Researcher: The target is a DUF1033 family protein from Bacillaceae, and the binder is a nanobody. These are the sequences.

Target: MENNWKVIITKSDVEPWWFFENWEEDIEKQWTCPTKEEAVEKFIEELKICKEKYPSIKHKNFTTVAFWNPEEIEFCVACDDDLQIYHGLILMENEKPLLIEGENSLLLEIQKLLKG

Starting nanobody: EVQLVESGGGVVQPGGSLRLSCVASRITYKLYRMAWYRQTPGNQRDWLATIFARRGEMYADSVKGRFTVSRDNAKNTVYLQMNSLRPEDTALYYCRDEITDYWGQGTLVTVSS

In silico complex, binder last:
Amino acid sequence: MENNWKVIITKSDVEPWWFFENWEEDIEKQWTCPTKEEAVEKFIEELKICKEKYPSIKHKNFTTVAFWNPEEIEFCVACDDDLQIYHGLILMENEKPLLIEGENSLLLEIQKLLKG
Amino acid sequence: EVQLVESGGGVVQPGGSLRLSCVASRITYKLYRMAWYRQTPGNQRDWLATIFARRGEMYADSVKGRFTVSRDNAKNTVYLQMNSLRPEDTALYYCRDEITDYWGQGTLVTVSS
């Protein structure tokens, strides 16, 4: 069986790296790519788009990224207050975020984009 | 401005239990996303558990099944129930508001024979 490479966009009141049960209900878009290289290129493309669209960004381990606008909130009746809405971007290998290990040019480009 | 105050730490034998409390100092403070961390001398603080506004809880693998985080908004309090304690659980335990980045002062837990 070949590996499954995906780029996933989510919308949720939590960051994309928590993977709560049924987190897939938060998926707004996804791309299935035939190779790791194509998935990485798509992830970088979407990272650039989201970085221009949203003023705030944070990540966990480079391949799960949360973007938000502080003004984009959702009232939570159970909480009796507002929750921050996050737009997630995930580079997925099979059913887990791709783990980038060691130093390579891929990590450097992603690092530059996530720093700023 | 809010202050978080932990309590409930102490000395307990291996296999024992303790319940830690984290109380917010202002009555109108809501505990939307709260977490517990612990720290041993010379090391960074380790994340243990987070309770979310509506999604439930998440736990570090090292405490999953033994520790339970809970919240009582009427008392502005978050709890950490610690069961089946081991000597390696000895640490200073902190609560943290994950939205505002406020930390408590810490409460010491010692697990020893």

Modeller: Every effect on binding described here comes out of a structure prediction model; none was measured in a laboratory.

Researcher: Numbering simply runs along each chain. The first trial puts isoleucine in place of Met58 and leucine in place of Ile99 in the nanobody. Met58, in CDR2, packs against the target's Trp18 and Phe20, while Ile99, in CDR3, has no steady contact. What happens?

Modeller: The pair is predicted to impair binding by a large margin, so the starting design remains the current lead. Ile58 still packs against Trp18 and Phe20, and Leu99 finds nothing steady. The one visible loss is nearby, where the binder's Trp47 no longer packs on Trp18. That seems too little to explain so large a drop.

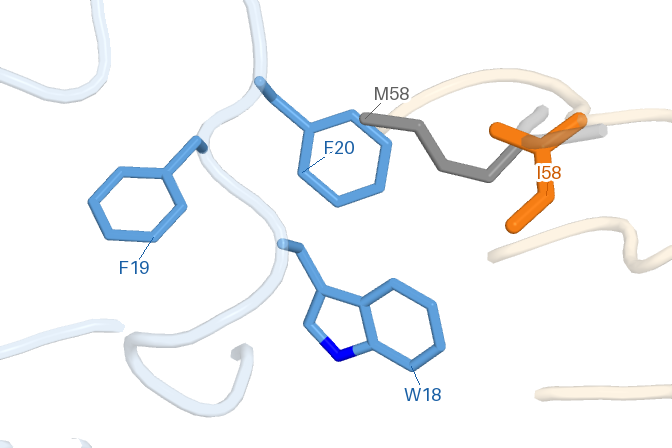
Isoleucine (orange) in place of the nanobody's Met58 (gray), with the target's Trp18, Phe19 and Phe20 in blue. These views use one predicted model apiece and draw its polar contacts as dashes; the description keeps to bonds found in a majority of the models.

Researcher: The next trial places tyrosine in place of Arg33 and phenylalanine in place of Arg54. Arg33, in CDR1, forms a salt bridge with the target's Glu15. Arg54, in CDR2, forms salt bridges with Asp13 and Glu74 and lies against Cys76 and Leu83. How does this pair compare?

Modeller: It is predicted to impair binding, again by a large margin, and the current lead stands. The model can't place the variant reliably, so there are no new contacts to read. Both mutations remove a positive charge facing acidic target residues, which probably contributes, though the trial can't divide the blame.

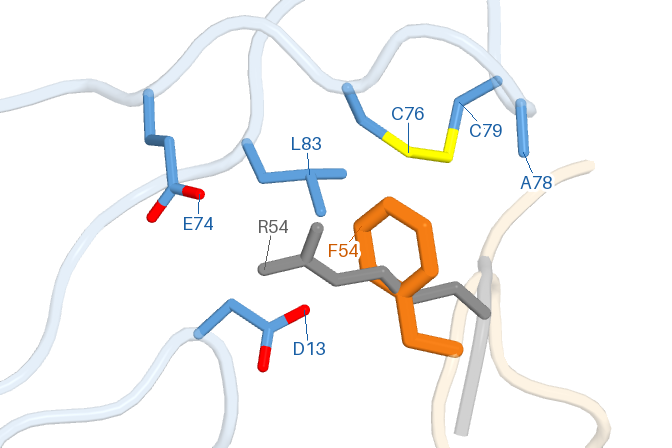
Phenylalanine in place of Arg54, laid onto the earlier design's pose, near the target's Asp13, Glu74, Cys76, Ala78, Cys79 and Leu83.

Researcher: Now tryptophan in place of Tyr32, together with threonine in place of Phe52. Tyr32, in CDR1, packs on the target's Asp81. Phe52, in CDR2, sits against Val14, Trp18 and Phe20. Does the lead change?

Modeller: No. Binding is predicted to be greatly impaired, and once more the variant has no trustworthy placement. Threonine is smaller than phenylalanine and has no aromatic ring, so it may fill the space beside Trp18 and Phe20 poorly. What the tryptophan does can't be told.

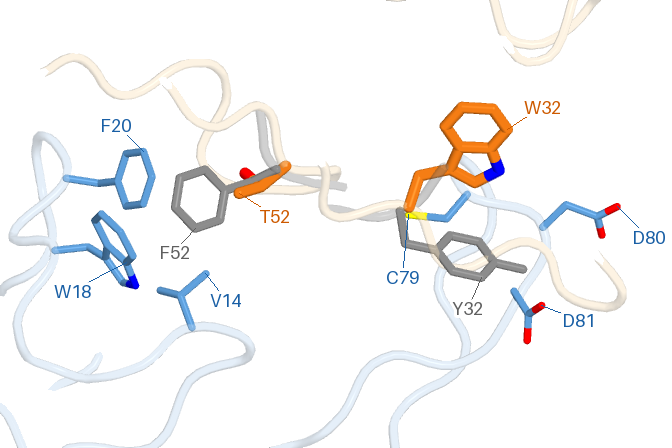
Tryptophan in place of Tyr32 and threonine in place of Phe52, laid onto the earlier design's pose, near the target's Val14, Trp18, Phe20, Cys79, Asp80 and Asp81.

Researcher: This trial has three mutations: glycine in place of Tyr32, valine in place of Ala53 and arginine in place of Met58. Tyr32 packs on the target's Asp81, Ala53 makes only slight contact with Cys79 and Leu83, and Met58 packs on Trp18 and Phe20. What is the verdict?

Modeller: The combination is predicted to improve binding and becomes the current lead. Val53 now packs on Cys79, Asp81 and Leu83, and Arg58 keeps the contacts with Trp18 and Phe20. Gly32 has little contact with Asp81, and the binder's Arg54 loses its packing on Leu83. Valine's larger nonpolar side chain plausibly helps beside Cys79 and Leu83, but the three mutations share the credit.

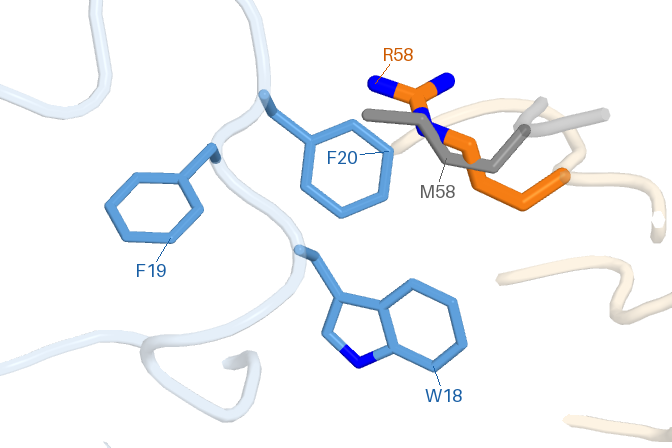
Arginine in place of Met58, near the target's Trp18, Phe19 and Phe20.

Researcher: From that lead, the trial sets glutamine in place of Arg33 and valine in place of Ile99. Arg33 has its salt bridge with the target's Glu15, and Ile99 now packs on Gln84. What does the prediction say?

Modeller: This pair, too, is predicted to improve binding, and it is carried forward as the current lead. Gln33 hydrogen-bonds to Glu15, and Val99 still packs on Gln84. Elsewhere, the binder's Thr50 gains packing on Trp18 and Arg54 regains Leu83. Against that, Lys30 loses a salt bridge with Asp80, Arg55 loses a hydrogen bond to Ser12, and Glu98 comes close to Glu15, a like charge. With gains and losses so mixed, the contacts don't clearly explain the improvement.

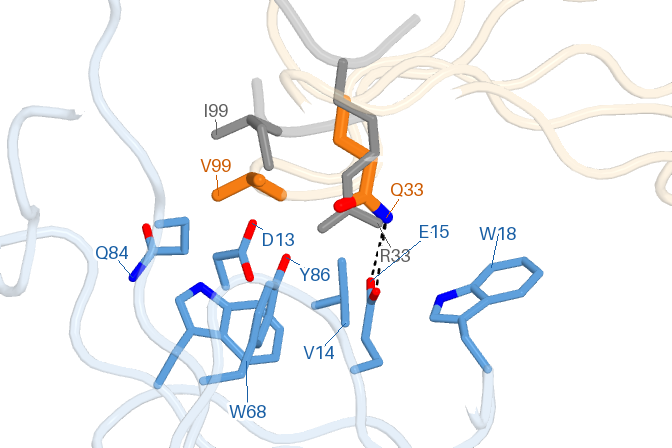
Glutamine in place of Arg33 and valine in place of Ile99, near the target's Asp13, Val14, Glu15, Trp18, Trp68, Gln84 and Tyr86.

Researcher: Next come tyrosine in place of Val99 and arginine in place of Thr100, both in CDR3. Val99 packs on the target's Gln84, and Thr100 has no steady contact. Where does this lead?

Modeller: It is predicted to improve binding, so this design is the new current lead. The side chain of Tyr99 hydrogen-bonds to the backbone of Asp82 and Gln84 and packs on Gln84 and Tyr86. Arg100 still touches nothing steadily. Lys30 regains its salt bridge with Asp80 and packs on Asp82, and Gly32 gains a backbone hydrogen bond to Asp81, while Glu98 gives up one to Lys58. Tyrosine offers both a ring and a hydroxyl, which valine lacks, and that probably accounts for some of the gain.

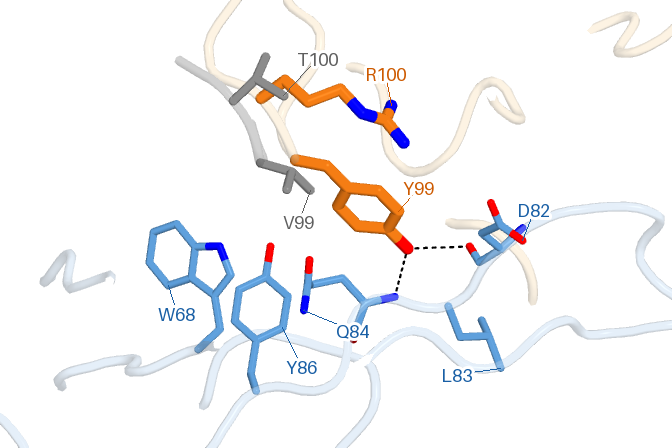
Tyrosine in place of Val99 and arginine in place of Thr100, near the target's Trp68, Asp82, Leu83, Gln84 and Tyr86.

Researcher: The following trial tests tryptophan in place of Phe52 and isoleucine in place of Arg54. Phe52 packs on the target's Val14, Trp18 and Phe20. Arg54 has a salt bridge with Asp13 and packs on Cys79 and Leu83. Is that an advance?

Modeller: Binding is predicted to be impaired, and the current lead stays. Trp52 holds the same three neighbours. Ile54 packs on Asp13 and Leu83 but loses Cys79 and, having no charge, the salt bridge. Thr50 also loses Trp18, and Asn73 exchanges a hydrogen bond to the backbone of Asp80 for one to that of Cys79. The missing charge opposite Asp13 is a likely part of the cost.

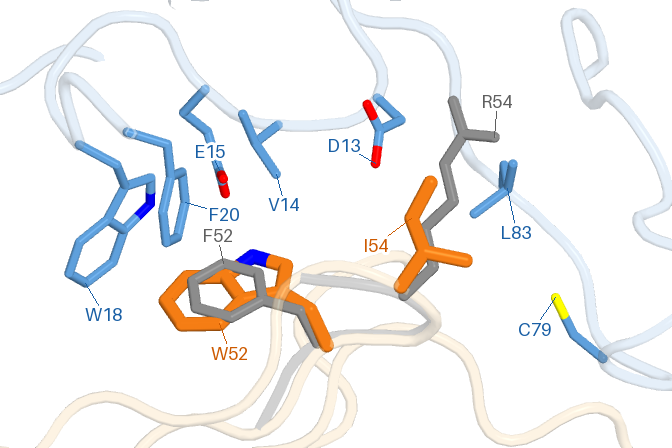
Tryptophan in place of Phe52 and isoleucine in place of Arg54, near the target's Asp13, Val14, Glu15, Trp18, Phe20, Cys79 and Leu83.

Researcher: Three mutations follow: isoleucine in place of Leu31, isoleucine in place of Thr50 and valine in place of Arg58. Leu31 only grazes the target's Asp81, Thr50 packs on Trp18, and Arg58 packs on Trp18 and Phe20. How do they fare together?

Modeller: Together they are predicted to impair binding, leaving the current lead in place. Ile50 and Val58 keep their predecessors' contacts, and Ile31 has none that is steady. The losses lie next door: Lys30 gives up its salt bridge with Asp80 and its packing on Asp82, and Gly32 its hydrogen bond to Asp81. Losing a paired charge may well matter, but which mutation disturbs this edge is unclear.

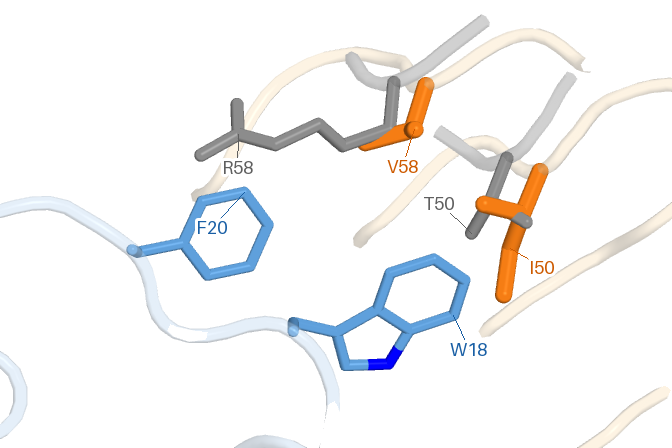
Valine in place of Arg58 and isoleucine in place of Thr50, near the target's Trp18 and Phe20.

Researcher: Consider arginine in place of Leu31 with lysine in place of Glu98. Leu31 barely meets the target's Asp81, and Glu98 sits near Glu15, so two negative charges face each other. What does reversing that charge do?

Modeller: The double mutation is predicted to impair binding severely, and the current lead is unchanged. Neither new side chain can be placed with confidence. By charge alone, lysine should suit Glu15 better than glutamate does, so simple electrostatics doesn't explain the result.

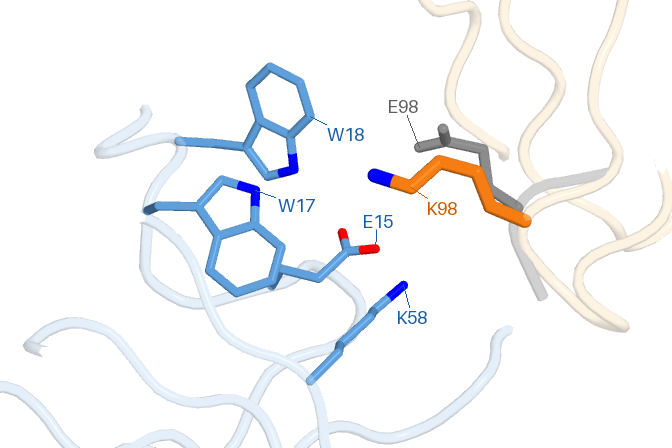
Lysine in place of Glu98, laid onto the earlier design's pose, near the target's Glu15, Trp17, Trp18 and Lys58.

Researcher: Another triple: serine in place of Phe52, tyrosine in place of Arg55 and alanine in place of Tyr99. Phe52 packs on the target's Val14, Trp18 and Phe20. Arg55 hydrogen-bonds to Ser12, has salt bridges with Asp13 and Asp26, and packs on Val14 and Phe20. Tyr99 bonds to the backbone of Asp82 and Gln84 and packs on Gln84 and Tyr86. What is the outcome?

Modeller: A large loss: the triple is predicted to impair binding, with no dependable pose, and the current lead holds. Two aromatic rings and one positive charge disappear from contact positions at once, which probably explains much of it. Their separate shares remain unknown.

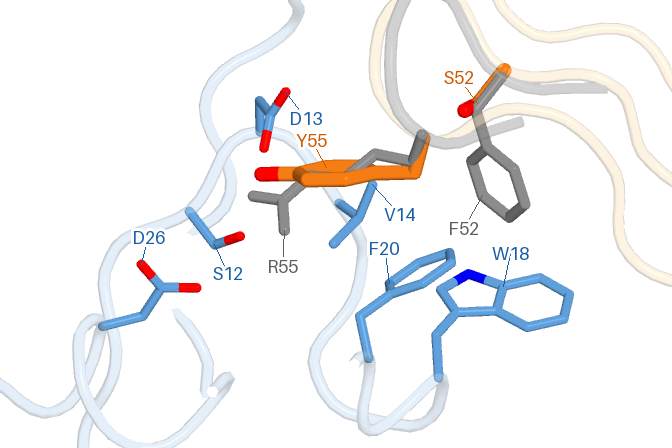
Tyrosine in place of Arg55 and serine in place of Phe52, laid onto the earlier design's pose, near the target's Ser12, Asp13, Val14, Trp18, Phe20 and Asp26.

Researcher: What about glycine in place of Arg55, asparagine in place of Arg58 and leucine in place of Tyr99? Arg55 serves Ser12, Asp13 and Asp26 as before, Arg58 packs on the target's Trp18 and Phe20, and Tyr99 holds Asp82, Gln84 and Tyr86.

Modeller: The current lead survives this one as well, since the set is predicted to impair binding by a wide margin. The model settles on no reliable arrangement. Glycine can't replace arginine's charge, and leucine lacks tyrosine's hydroxyl, so lost polar contacts are a reasonable suspicion.

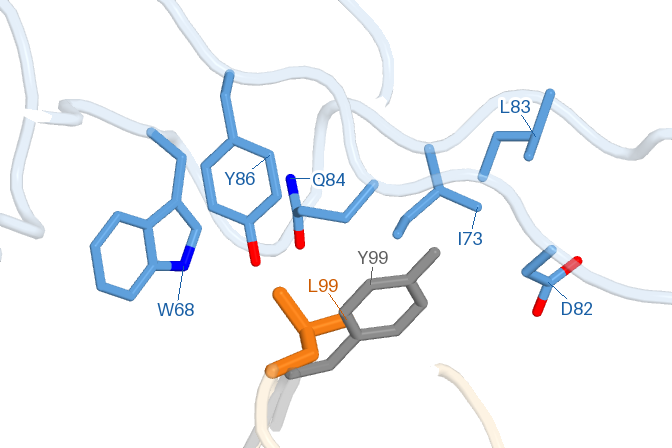
Leucine in place of Tyr99, laid onto the earlier design's pose, near the target's Trp68, Ile73, Asp82, Leu83, Gln84 and Tyr86.

Researcher: The next set is isoleucine in place of Val53, histidine in place of Arg58 and alanine in place of Tyr99. Val53 packs on the target's Cys79, Asp81 and Leu83; Arg58 and Tyr99 have the contacts just described. Does it do any better than the lead?

Modeller: It doesn't; it is predicted to impair binding, and the current lead remains. Ile53 keeps all three contacts, but His58 reaches only Phe20. Ala99 packs on Gln84 and makes a backbone hydrogen bond to Trp68. Lys30 switches its salt bridge from Asp80 to Asp81 and loses its packing on Asp82, Gly32 loses its hydrogen bond, and Glu98 gains a salt bridge with Lys58. Alanine has neither ring nor hydroxyl, a probable part of the loss.

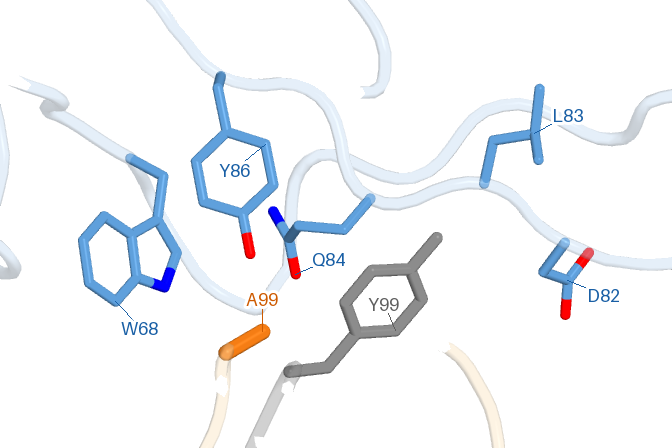
Alanine in place of Tyr99, near the target's Trp68, Asp82, Leu83, Gln84 and Tyr86.

Researcher: Then alanine in place of Thr50 and lysine in place of Tyr99. Thr50 packs on the target's Trp18, and Tyr99 bonds to the backbone of Asp82 and Gln84 while packing on Gln84 and Tyr86. What changes?

Modeller: Binding is predicted to be impaired by a large margin, so the current lead is kept. Ala50 still packs on Trp18. Lys99 packs on Gln84 and forms a backbone hydrogen bond to Trp68, but Asp82 and Tyr86 are lost. Glu98 also moves away from Glu15. Lysine's lack of an aromatic ring may be part of the problem, though the contacts alone hardly account for its size.

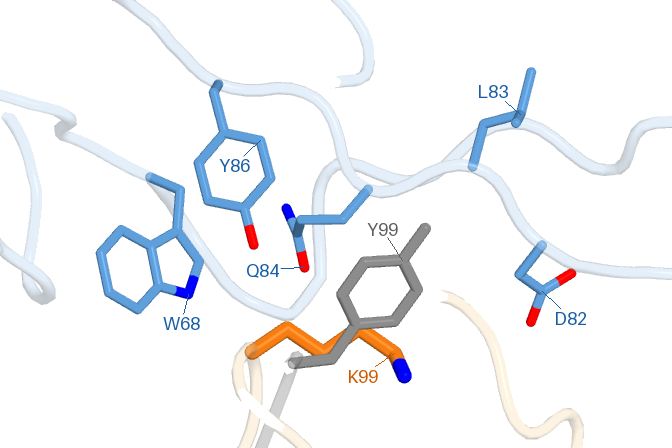
Lysine in place of Tyr99, near the target's Trp68, Asp82, Leu83, Gln84 and Tyr86.

Researcher: Now a milder-looking pair: leucine in place of Phe52 and lysine in place of Arg55. Phe52 packs on the target's Val14, Trp18 and Phe20; Arg55 bonds to Ser12, pairs with Asp13 and Asp26, and packs on Val14 and Phe20. Is similar chemistry enough?

Modeller: Not by this prediction, which has the pair impair binding and the current lead stay put. Leu52 keeps Val14 and Phe20 but loses Trp18. Lys55 keeps its packing yet loses the hydrogen bond and both salt bridges. Since lysine is also positive, charge alone doesn't seem to secure the arginine's role.

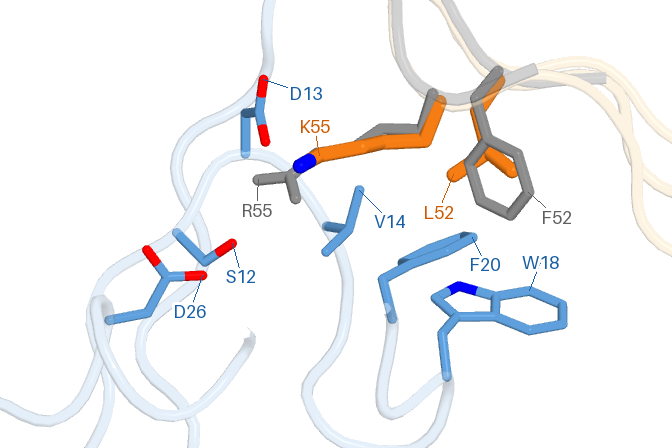
Lysine in place of Arg55 and leucine in place of Phe52, near the target's Ser12, Asp13, Val14, Trp18, Phe20 and Asp26.

Researcher: This trial brings asparagine in place of Val53 and glutamine in place of Tyr99. Val53 packs on the target's Cys79, Asp81 and Leu83, and Tyr99 has its contacts with Asp82, Gln84 and Tyr86. Can polar side chains serve here?

Modeller: These two are predicted to impair binding strongly, and the current lead stands. Asn53 gains a hydrogen bond to Asp81 and packs on Leu83, but leaves Cys79. Gln99 bonds to and packs on Gln84 alone. Lys30 loses Asp80 and Asp82, and Gly32 loses Asp81. Polar asparagine is probably a poorer match than valine for the nonpolar surface here, and glutamine has no ring.

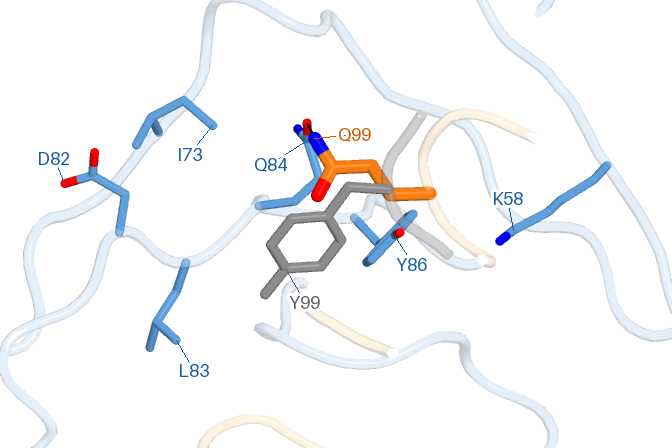
Glutamine in place of Tyr99, near the target's Lys58, Ile73, Asp82, Leu83, Gln84 and Tyr86.

Researcher: Next, tyrosine in place of Gln33 and isoleucine in place of Thr50. Gln33 hydrogen-bonds to the target's Glu15, and Thr50 packs on Trp18. Does the larger CDR1 side chain pay off?

Modeller: The pair is predicted to impair binding, so the current lead stays. Yet Tyr33 keeps a hydrogen bond to Glu15, adds one to the backbone of Asp13, and packs on Val14 and Tyr86. Ile50 still packs on Trp18, and Glu98 is no longer close to Glu15. On paper the contacts look richer, so they don't explain the loss.

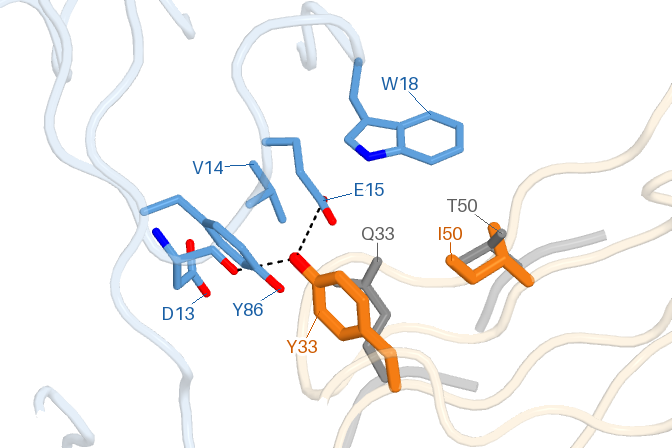
Tyrosine in place of Gln33 and isoleucine in place of Thr50, near the target's Asp13, Val14, Glu15, Trp18 and Tyr86.

Researcher: Here arginine in place of Gln33 joins leucine in place of Tyr99. Gln33 bonds to the target's Glu15; Tyr99 bonds to the backbone of Asp82 and Gln84 and packs on Gln84 and Tyr86. What follows?

Modeller: A large setback is the forecast: the pair is predicted to impair binding, and the current lead is retained. Arg33 forms a salt bridge with Glu15 and a hydrogen bond to the backbone of Asp13, but Leu99 packs only on Gln84. Lys30 gains hydrogen bonds to the backbone of Cys79 and Asp80 while losing Asp82; Gly32 loses Asp81, and Thr50 loses Trp18. Leucine can't hydrogen-bond through its side chain, which may outweigh the new salt bridge.

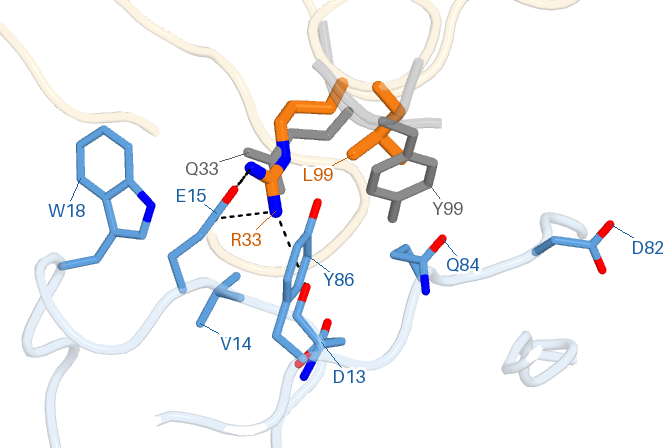
Leucine in place of Tyr99 and arginine in place of Gln33, near the target's Asp13, Val14, Glu15, Trp18, Asp82, Gln84 and Tyr86.

Researcher: And threonine in place of Gly32 with leucine in place of Tyr99? Gly32 makes a backbone hydrogen bond to the target's Asp81, and Tyr99 has the same contacts as before.

Modeller: That pair is predicted to impair binding, and the current lead is unchanged. Thr32 has no steady contact, and Leu99 packs on Trp68 and Gln84. Glu98 gains a backbone hydrogen bond to Lys58, but Lys30 loses its salt bridge with Asp80 and its packing on Asp81 and Asp82. Fewer polar and charged contacts with this acidic stretch are a likely reason.

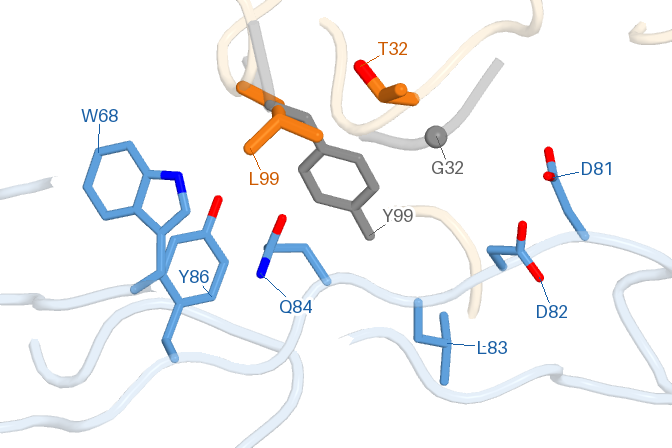
Leucine in place of Tyr99 and threonine in place of Gly32, near the target's Trp68, Asp81, Asp82, Leu83, Gln84 and Tyr86.

Researcher: Which design is best overall?

Modeller: The one that pairs Tyr99 with Arg100, built on the two earlier improvements. It is predicted to bind far better than the starting design, and its modelled interface is confident.

Final nanobody: EVQLVESGGGVVQPGGSLRLSCVASRITYKLGQMAWYRQTPGNQRDWLATIFVRRGERYADSVKGRFTVSRDNAKNTVYLQMNSLRPEDTALYYCRDEYRDYWGQGTLVTVSS

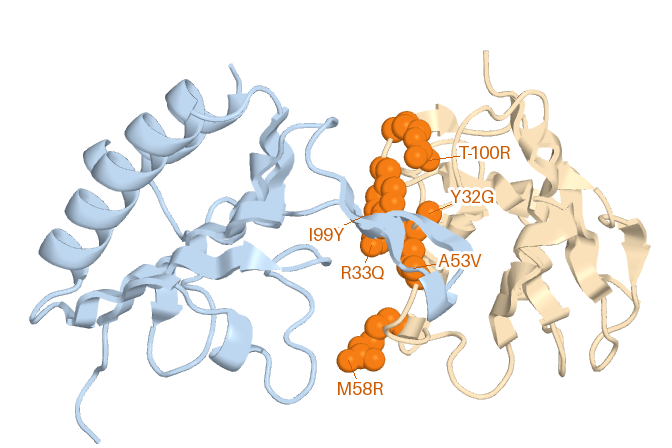
The whole final complex, with the target in pale blue, the nanobody in pale orange, and the side chains that differ from the start as orange spheres.

Researcher: So what does this target want from a binder?

Modeller: The predictions favor positive charge opposite its acidic residues. Arg54 pairs with Asp13, Arg55 with Asp13 and Asp26, and Lys30 with Asp80. Every replacement tried at 54 or 55 accompanies a loss, even lysine at 55, so arginine looks the safer choice at both.

Around Val14, Trp18 and Phe20 they favor an aromatic side chain at 52. Phenylalanine outlasts tryptophan, leucine, threonine and serine, although each was tested alongside another mutation. Arginine at 58 packs here too, and valine, histidine and asparagine all appear in weaker combinations.

Beside Cys79 and Leu83, a compact nonpolar residue suits position 53. Valine arrives with an improvement, and asparagine with a large loss. Isoleucine keeps valine's contacts, so its own effect is unclear.

At 99, tyrosine combines ring packing with hydrogen bonds to the target's backbone. Alanine, leucine, lysine and glutamine all come with losses, always in company. Glycine at 32 and glutamine at 33 belong to the best design, but their separate value is unproven.

Researcher: And what should be avoided?

Modeller: Stripping arginines from the acidic patch, shrinking the aromatic residues at 52 and 99, and judging a mutation by its contacts alone. Tyrosine at 33 gains contacts in a weaker pair. Glu98 near Glu15 looks like a flaw, yet the trial with lysine there does much worse. Testing these mutations singly would show which ones matter.